# Substitutions in a nanobody directed at eIF1

The target is eukaryotic translation initiation factor eIF1, a small protein that helps the ribosome select the start codon. The site considered here is largely helical and mixes hydrophobic side chains with acidic and basic ones.

Target sequence: MVGGGLEDPFADAIKGADDDVQDGLVHIRIQQRNGRKTLTTVQGLSAEYDLKKIVRACKKEFACNGTVIEHPEYGEVLQLQGDQRENICQWLTKSGLAKPDQLKVHGF

Starting nanobody: QVQLQESGGGLVQPGGSLRLSCAASGFTLDFFHLYWVRQAPEKGLEWVSTIRAFGGATYYKESVKGRFTVSRDNAKNTLYLQMNSLKPEDAAQYYCATVTYGSNGRPEVYRGQGTQVTVSS

The two are predicted to dock like this:
């Protein structure tokens, strides 16, 4: 077992602050629409975020179309054109918006 | 190249005010959670404030709540910490930082060199 020892004192100080912020799981799914294109959806990002800004950033980074949709049960969900599962997982963790253990990738 | 550069520190009297700046280059500040962390002489690092990415919330250490305000100016790609009603306990080297994560969950910290705040009567 790795005890979670952080070698960077800045990371240690910041980790304590982040532990007080509850972030749930982020679900990443693909689905076929209209039989022509794969869509990637991202569900469960914190409600505190401006999801329109996130979609705008993703569209630039992945060179894809995207939008925010309203789900009856889960509220706002990101929808990206294409199979962006790998791209979105890498981007969310590199940006610090989600930790790797928060990500649930479906369809792999 | 990713860089963070703090500035705005100095000497103030108790009760005074100071605004710290953190200029970012090589990345867009609004895409990352940003933190202010401070270190007094012979003490460990202490978290002060968080501003979360993409319009997210702000958070403060209890002892600075109501006195400090974190904000950012996206046009200037700059993070600010407005410090009011400064106390001797606030004297420290102040750093701005962000954290990213690798696939193994290990954090990687990016920070500047810090800026010194001195509070003396």
């Amino acid at each position: 077992m790795v005890g979670g020892g952080l070698e960077d004192p800045f990371a240690d100080a910041i980790k304590g602050a982040d532990d007080d912020v509850q972030d749930g799981l982020v679900h990443i799914r693909i689905q076929q629409r209209n039989g022509r294109k794969t869509l990637t959806t991202v569900q469960g990002l914190s409600a505190e975020y401006d999801l329109k800004k996130i979609v705008r950033a993703c569209k630039k980074e992945f060179a894809c179309n995207g939008t925010v949709i309203e789900h009856p049960e889960y509220g706002e969900v990101l929808q990206l054109q294409g199979d962006q599962r790998e791209n979105i997982c890498q981007w969310l963790t590199k940006s610090g918006l989600a930790k790797p253990d928060q990500l649930k990738v479906h369809g792999f | 190249q990713v860089q963070l550069q703090e500035s705005g520190g100095g000497l103030v009297q108790p009760g005074g005010s100071l605004r710290l700046s953190c200029a970012a280059s090589g990345f867009t500040l609004d895409f990352f959670h940003l933190y202010w962390v401070r270190q007094a002489p012979e003490k460990g690092l202490e978290w002060v404030s968080t501003i979360r990415a993409f319009g997210g919330a702000t958070y403060y250490k209890e002892s600075v709540k109501g006195r400090f305000t974190v904000s950012r100016d996206n046009a200037k790609n700059t993070l600010y910490l407005q410090m009011n009603s400064l106390k001797p306990e606030d004297a420290a080297q102040y750093y701005c930082a962000t954290v990213t994560y690798g696939s193994n969950g290990r954090p990687e910290v990016y920070r500047g060199q810090g800026t010194q705040v001195t509070v003396s009567s």

Numbering is sequential along each chain and follows no antibody scheme. All structures and binding outcomes are predictions drawn from a modelled interface, and none is measured.

In the starting model, the binder's framework surrounds target F10, its CDR1 and CDR2 meet the region around target Y49, and its CDR3 reaches target I14 and K94. Each trial modifies the working design, meaning the best design so far, and is compared with it.

## Y101H and G105A

With Y101H and G105A, predicted binding stays about the same. Binder Y101 rests against target G96 and K99, whereas histidine only grazes T93 and K94. Binder position 105 loses a marginal contact with target P100. The contacts do not explain why these losses are tolerated, and the starting design is retained.

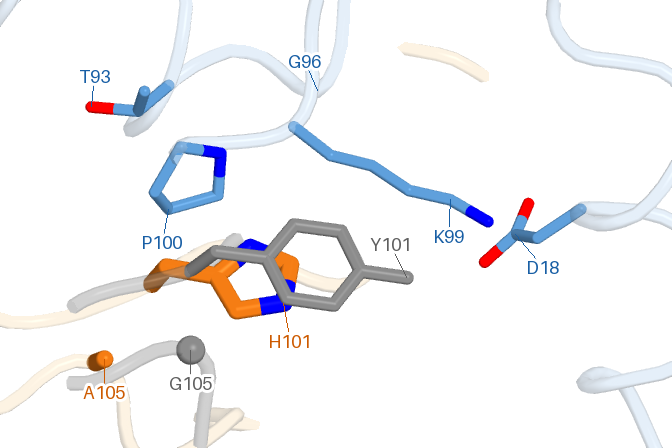
Y101H and G105A near target T93, G96, K99 and P100, with old side chains gray, new ones orange and target residues blue. In every panel, a dashed line is a polar contact in that particular model; the discussion ignores those that don't recur across predictions.

## Y35V and F54E

When introduced together, Y35V and F54E greatly impair predicted binding and are discarded. Binder Y35 contacts target I14 and hydrogen-bonds to D18, while binder F54 occupies a largely hydrophobic patch that includes target I54, W91 and L97. The variant cannot be placed reliably, but valine lacks the hydroxyl, and burying a glutamate is probably costly.

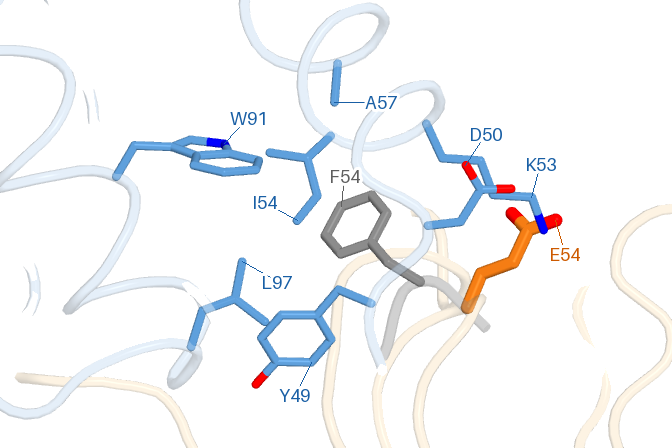
F54E overlaid on the earlier pose, among target Y49, I54, W91 and L97.

## D30E and F31Y

Set against the working design, the variant with D30E and F31Y is predicted to bind better. Binder E30 preserves the salt bridge to target K53. Binder Y31 keeps the contact with target A57, adds E61 and W91, and hydrogen-bonds to E61. The new hydroxyl plausibly helps, although its effect is not isolated and hydrogen bonds also rearrange in CDR2 and CDR3. Both substitutions are carried forward.

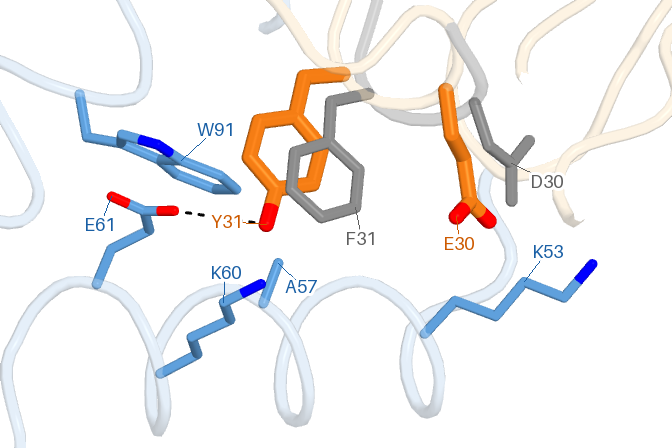
F31Y and D30E beside target K53, A57, E61 and W91.

## Y31R and V109L

Predicted binding falls sharply with Y31R and V109L, so neither is kept. Binder R31 only brushes target E61, despite their opposite charges, and the hydrogen bond disappears. Binder L109 retains target F10 but loses D8 and A11. The whole pose shifts, suggesting that the damage extends beyond the substituted positions.

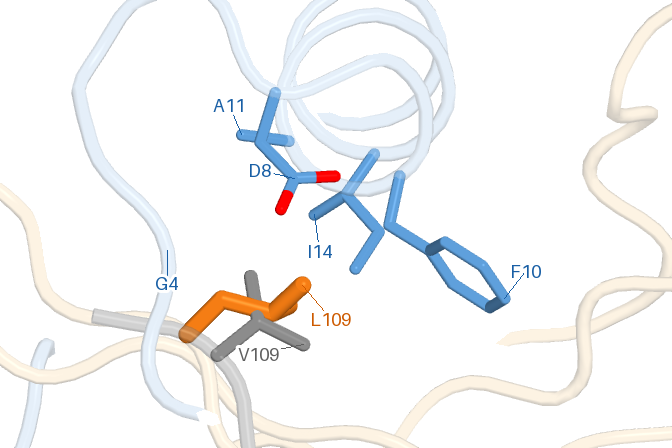
V109L near target D8, F10 and A11.

## Y31K, F32A and Y101H

Introducing Y31K, F32A and Y101H severely weakens modelled binding, and the set is dropped. In the working design, binder Y31 lies against target W91, binder F32 against S95, and binder Y101 against K94 and G96. No dependable pose emerges, so lost aromatic packing is only a likely explanation.

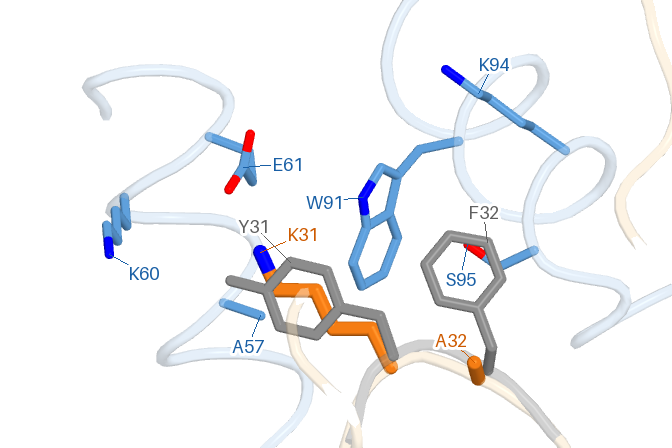
Y31K and F32A superimposed on the earlier pose, near target E61, W91 and S95.

## Y35S, A53F and Y101F

The variant carrying Y35S, A53F and Y101F is computed to bind far worse than the working design, which stands. Its placement is uncertain. Serine may be too short to reach target I14 as binder Y35 does, and binder F53 may crowd target Y49 and L97, which alanine just touches. Binder F101 retains the ring that meets target K94 and G96.

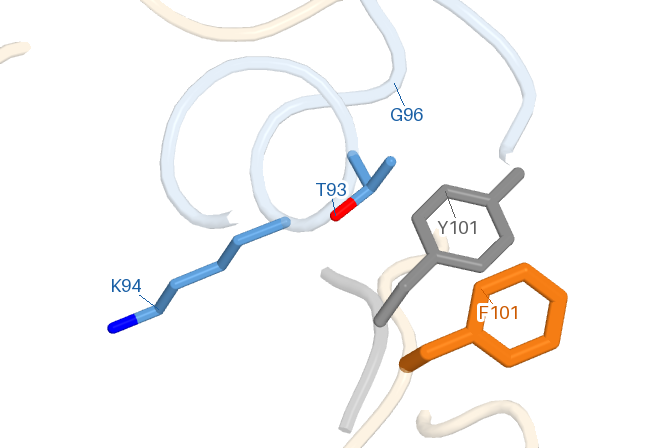
Y101F laid onto the earlier pose, beside target T93, K94 and G96.

## H33Q, V99W and V109L

With H33Q, V99W and V109L, predicted binding drops steeply, and none is adopted. Beforehand, binder H33 contacts target Y49 and hydrogen-bonds to the G96 backbone, while the binder's valines cover target D8, F10, A11 and I14. The larger replacements for valine may fit poorly, but there is no trustworthy pose to confirm this.

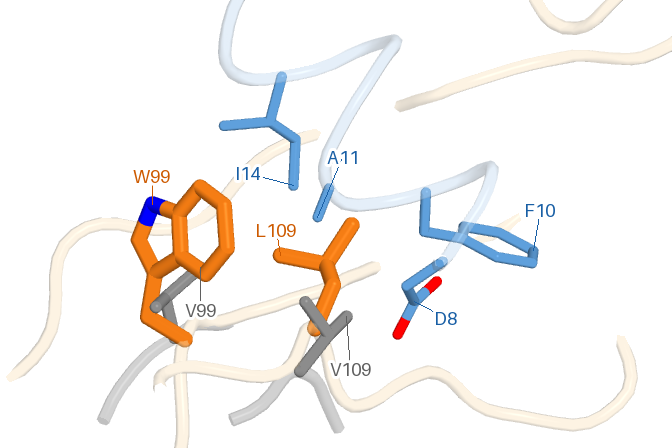
V109L and V99W overlaid on the earlier pose, near target D8, F10, A11 and I14.

## A53D and F54L

In this binder, A53D and F54L strongly impair predicted binding and are set aside. The pose is unresolved. Leucine is hydrophobic but may not reproduce the fit of binder F54 against target I54, W91 and L97. Aspartate, meanwhile, brings a charge to a position bordering target Y49 and L97.

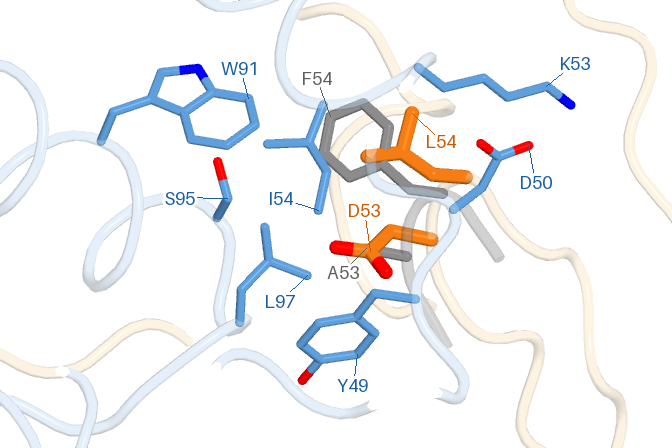
F54L and A53D among target Y49, I54, W91 and L97.

## Y35R, G55W and A57K

Compared with the working design, the Y35R, G55W and A57K variant is predicted to bind far worse and is rejected. No convincing complex forms in the model. Previously, binder Y35 meets target I14, binder A57 meets E48, and binder G55 skirts E48, Y49 and D50. Added bulk may outweigh any attraction between the new positive charges and nearby target acids.

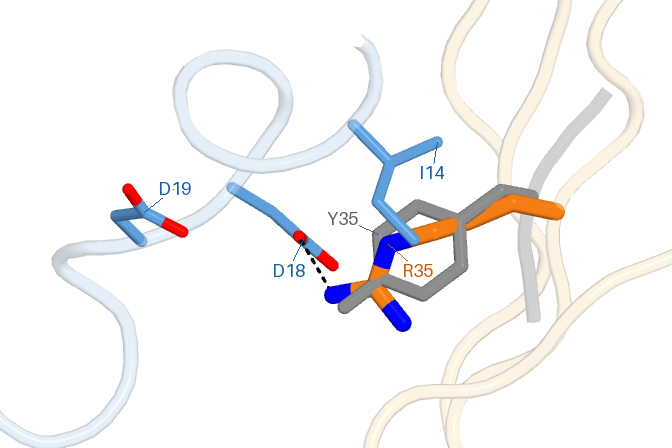
Y35R near target I14, D18 and D19.

## A53F and F54V

Expected binding declines greatly with A53F and F54V, leaving the working design unchanged. The pair effectively moves the binder's ring from position 54, against target I54 and W91, to a position with only glancing contacts. The variant has no reliable pose, but the result suggests that a neighbouring ring cannot stand in for F54.

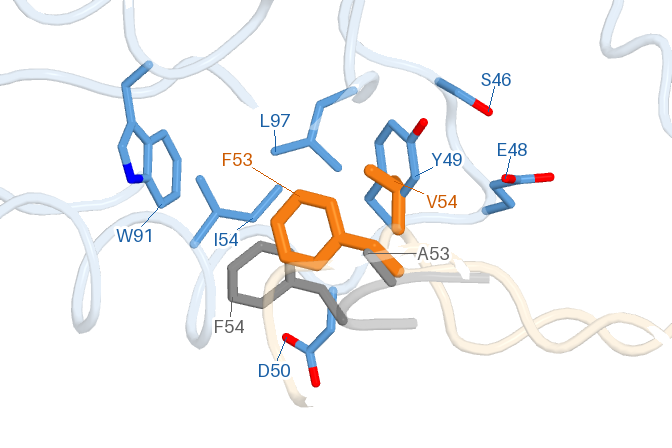
F54V and A53F placed on the earlier pose, near target Y49, I54, W91 and L97.

## E30M, G55Q and V109T

Together, E30M, G55Q and V109T sharply reduce predicted binding and are not retained. Binder Q55 gains a hydrogen bond to the target E48 backbone, and binder T109 gains one to D8 while losing A11. However, methionine forfeits the salt bridge to target K53, and binder Y31 and Y59 lose their hydrogen bonds to target E61 and E48. The new polar contacts apparently fail to compensate.

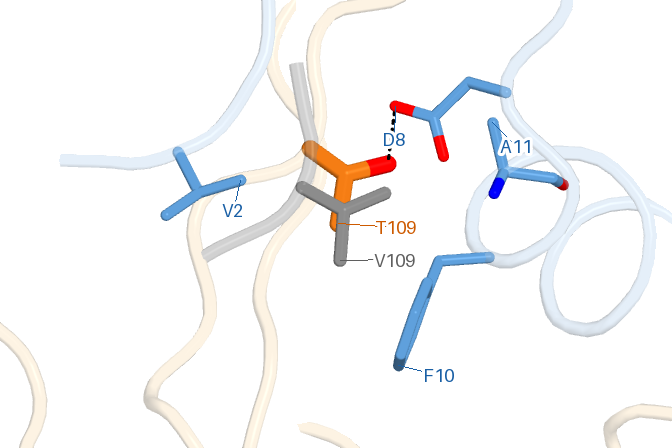
V109T beside target D8, F10 and A11.

## E30R and Y35H

The E30R and Y35H variant is modelled as binding far worse than the working design and goes no further. Arginine replaces the acidic partner of target K53 with a like charge, and histidine may cover target I14 less well than tyrosine. Both explanations are tentative because the binder's placement is uncertain.

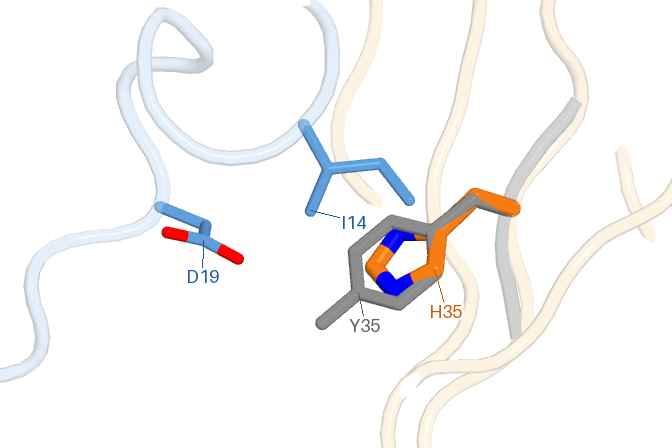
Y35H superimposed on the earlier pose, near target I14 and D19.

## H33F and Y101W

With H33F and Y101W, computed binding falls a long way, and both are discarded. Phenylalanine cannot make the side-chain hydrogen bond from binder H33 to the target G96 backbone, and tryptophan may be too large where binder Y101 meets target K94 and G96. No secure pose is available to distinguish these possibilities.

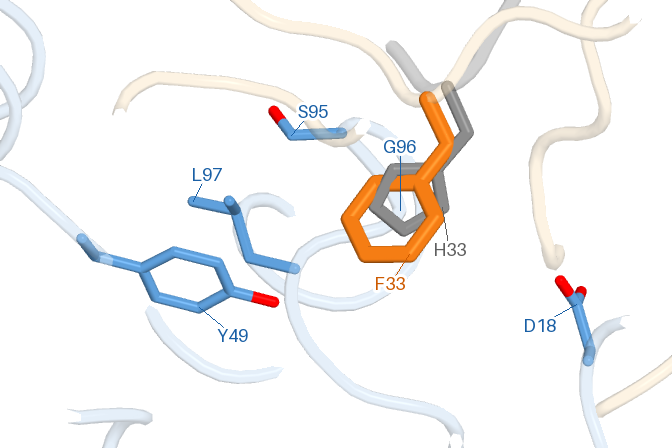
H33F near target D18, Y49 and G96.

## V99H, Y101F and P107K

When introduced into the binder, V99H, Y101F and P107K greatly improve predicted binding. Binder H99 keeps target I14 and adds G96. Binder F101 moves its backbone hydrogen bond from target K94 to T93 and lies across G96, A98 and K99. Binder K107 reaches target I14, whereas proline has no lasting contact, and its charge may suit the nearby target D18. No single substitution can be credited, and all three enter the working design.

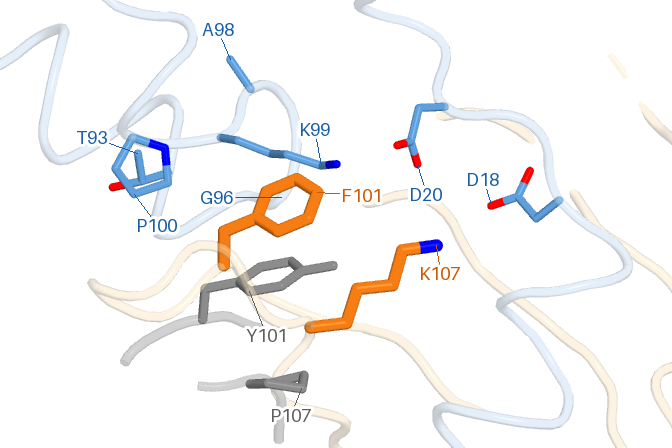
Y101F and P107K with target D18, T93, G96, A98 and K99.

## H33N and T100S

Judged against this working design, the H33N and T100S variant is predicted to bind better, and both substitutions are kept. Binder N33 preserves the hydrogen bond to target Y49 but gives up histidine's packing there, while binder A53 now settles against that ring. Binder S100 contacts target K94 as threonine does. Smaller side chains may ease the fit, although the contacts offer no clear explanation.

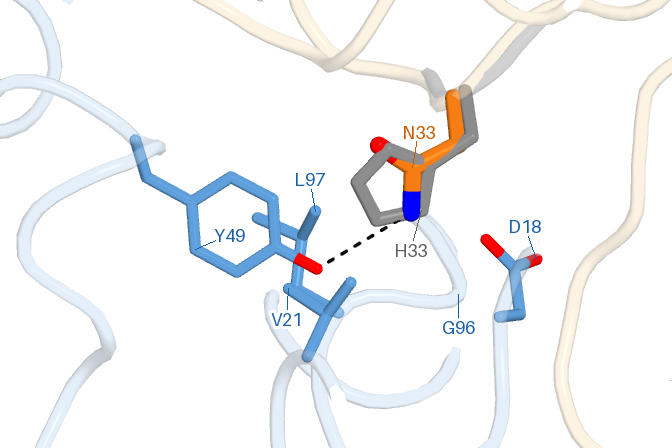
H33N near target V21, Y49 and G96.

## N33H and K107P

Predicted binding goes down steeply with N33H and K107P, so neither reversion is adopted. Binder H33 still hydrogen-bonds to target Y49 and adds packing with V21 and Y49. Proline, however, loses the lysine's contact with target I14 and its salt bridge to D18, and merely grazes A11. This points to a role for K107, although the histidine may share responsibility.

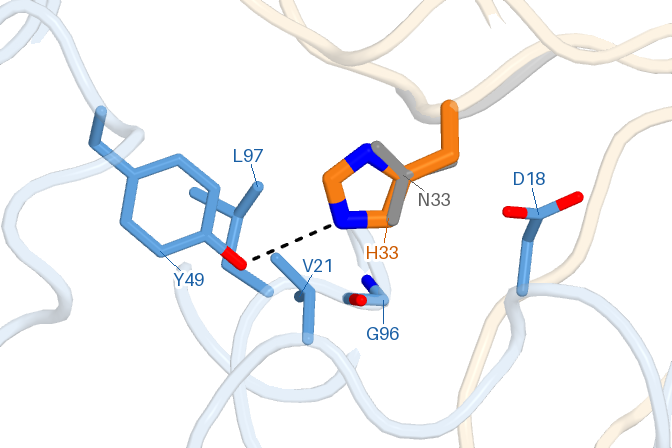
N33H beside target D18, V21 and Y49.

## The final design and what the site favors

The best design overall carries D30E, F31Y, H33N, V99H, T100S, Y101F and P107K, and is predicted to bind far better than the start, with a confidently modelled interface.

Final sequence: QVQLQESGGGLVQPGGSLRLSCAASGFTLEYFNLYWVRQAPEKGLEWVSTIRAFGGATYYKESVKGRFTVSRDNAKNTLYLQMNSLKPEDAAQYYCATHSFGSNGRKEVYRGQGTQVTVSS

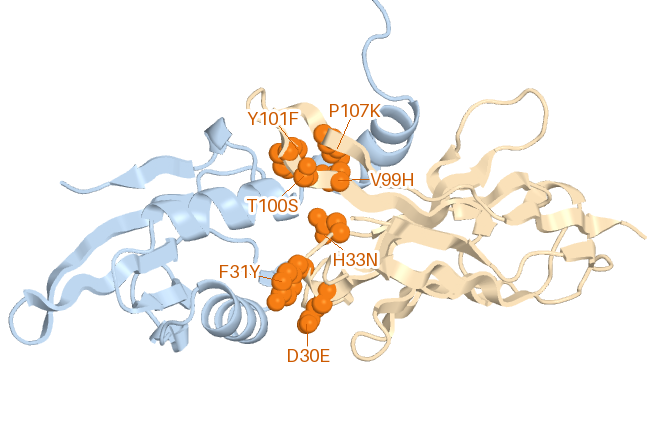
The final complex, with the target pale blue, the binder pale orange and side chains that differ from the start as orange spheres.

The predictions favor a binder that covers the target's hydrophobic patches closely. Binder V37, L45, Y95, V109 and R111 surround target F10, while the ring of binder F54 sits against target I54, A57 and W91. Phenylalanine at binder position 101 suits the target loop around G96, A98 and K99.

Around this packing, the models favor polar partners for the target's acids. Binder Y31 hydrogen-bonds to target E61, binder R52 and Y59 engage target E48, and binder Y35, R52, H99 and K107 converge on target D18. Small polar residues at binder positions 33 and 100 meet target Y49 and K94.

The predictions argue against replacing binder Y31, Y35, F54 or V109, removing the acid at position 30, enlarging positions 53 or 55, or restoring proline at 107. Because each of these changes is tested alongside others, the cautions apply most firmly to the combinations tried.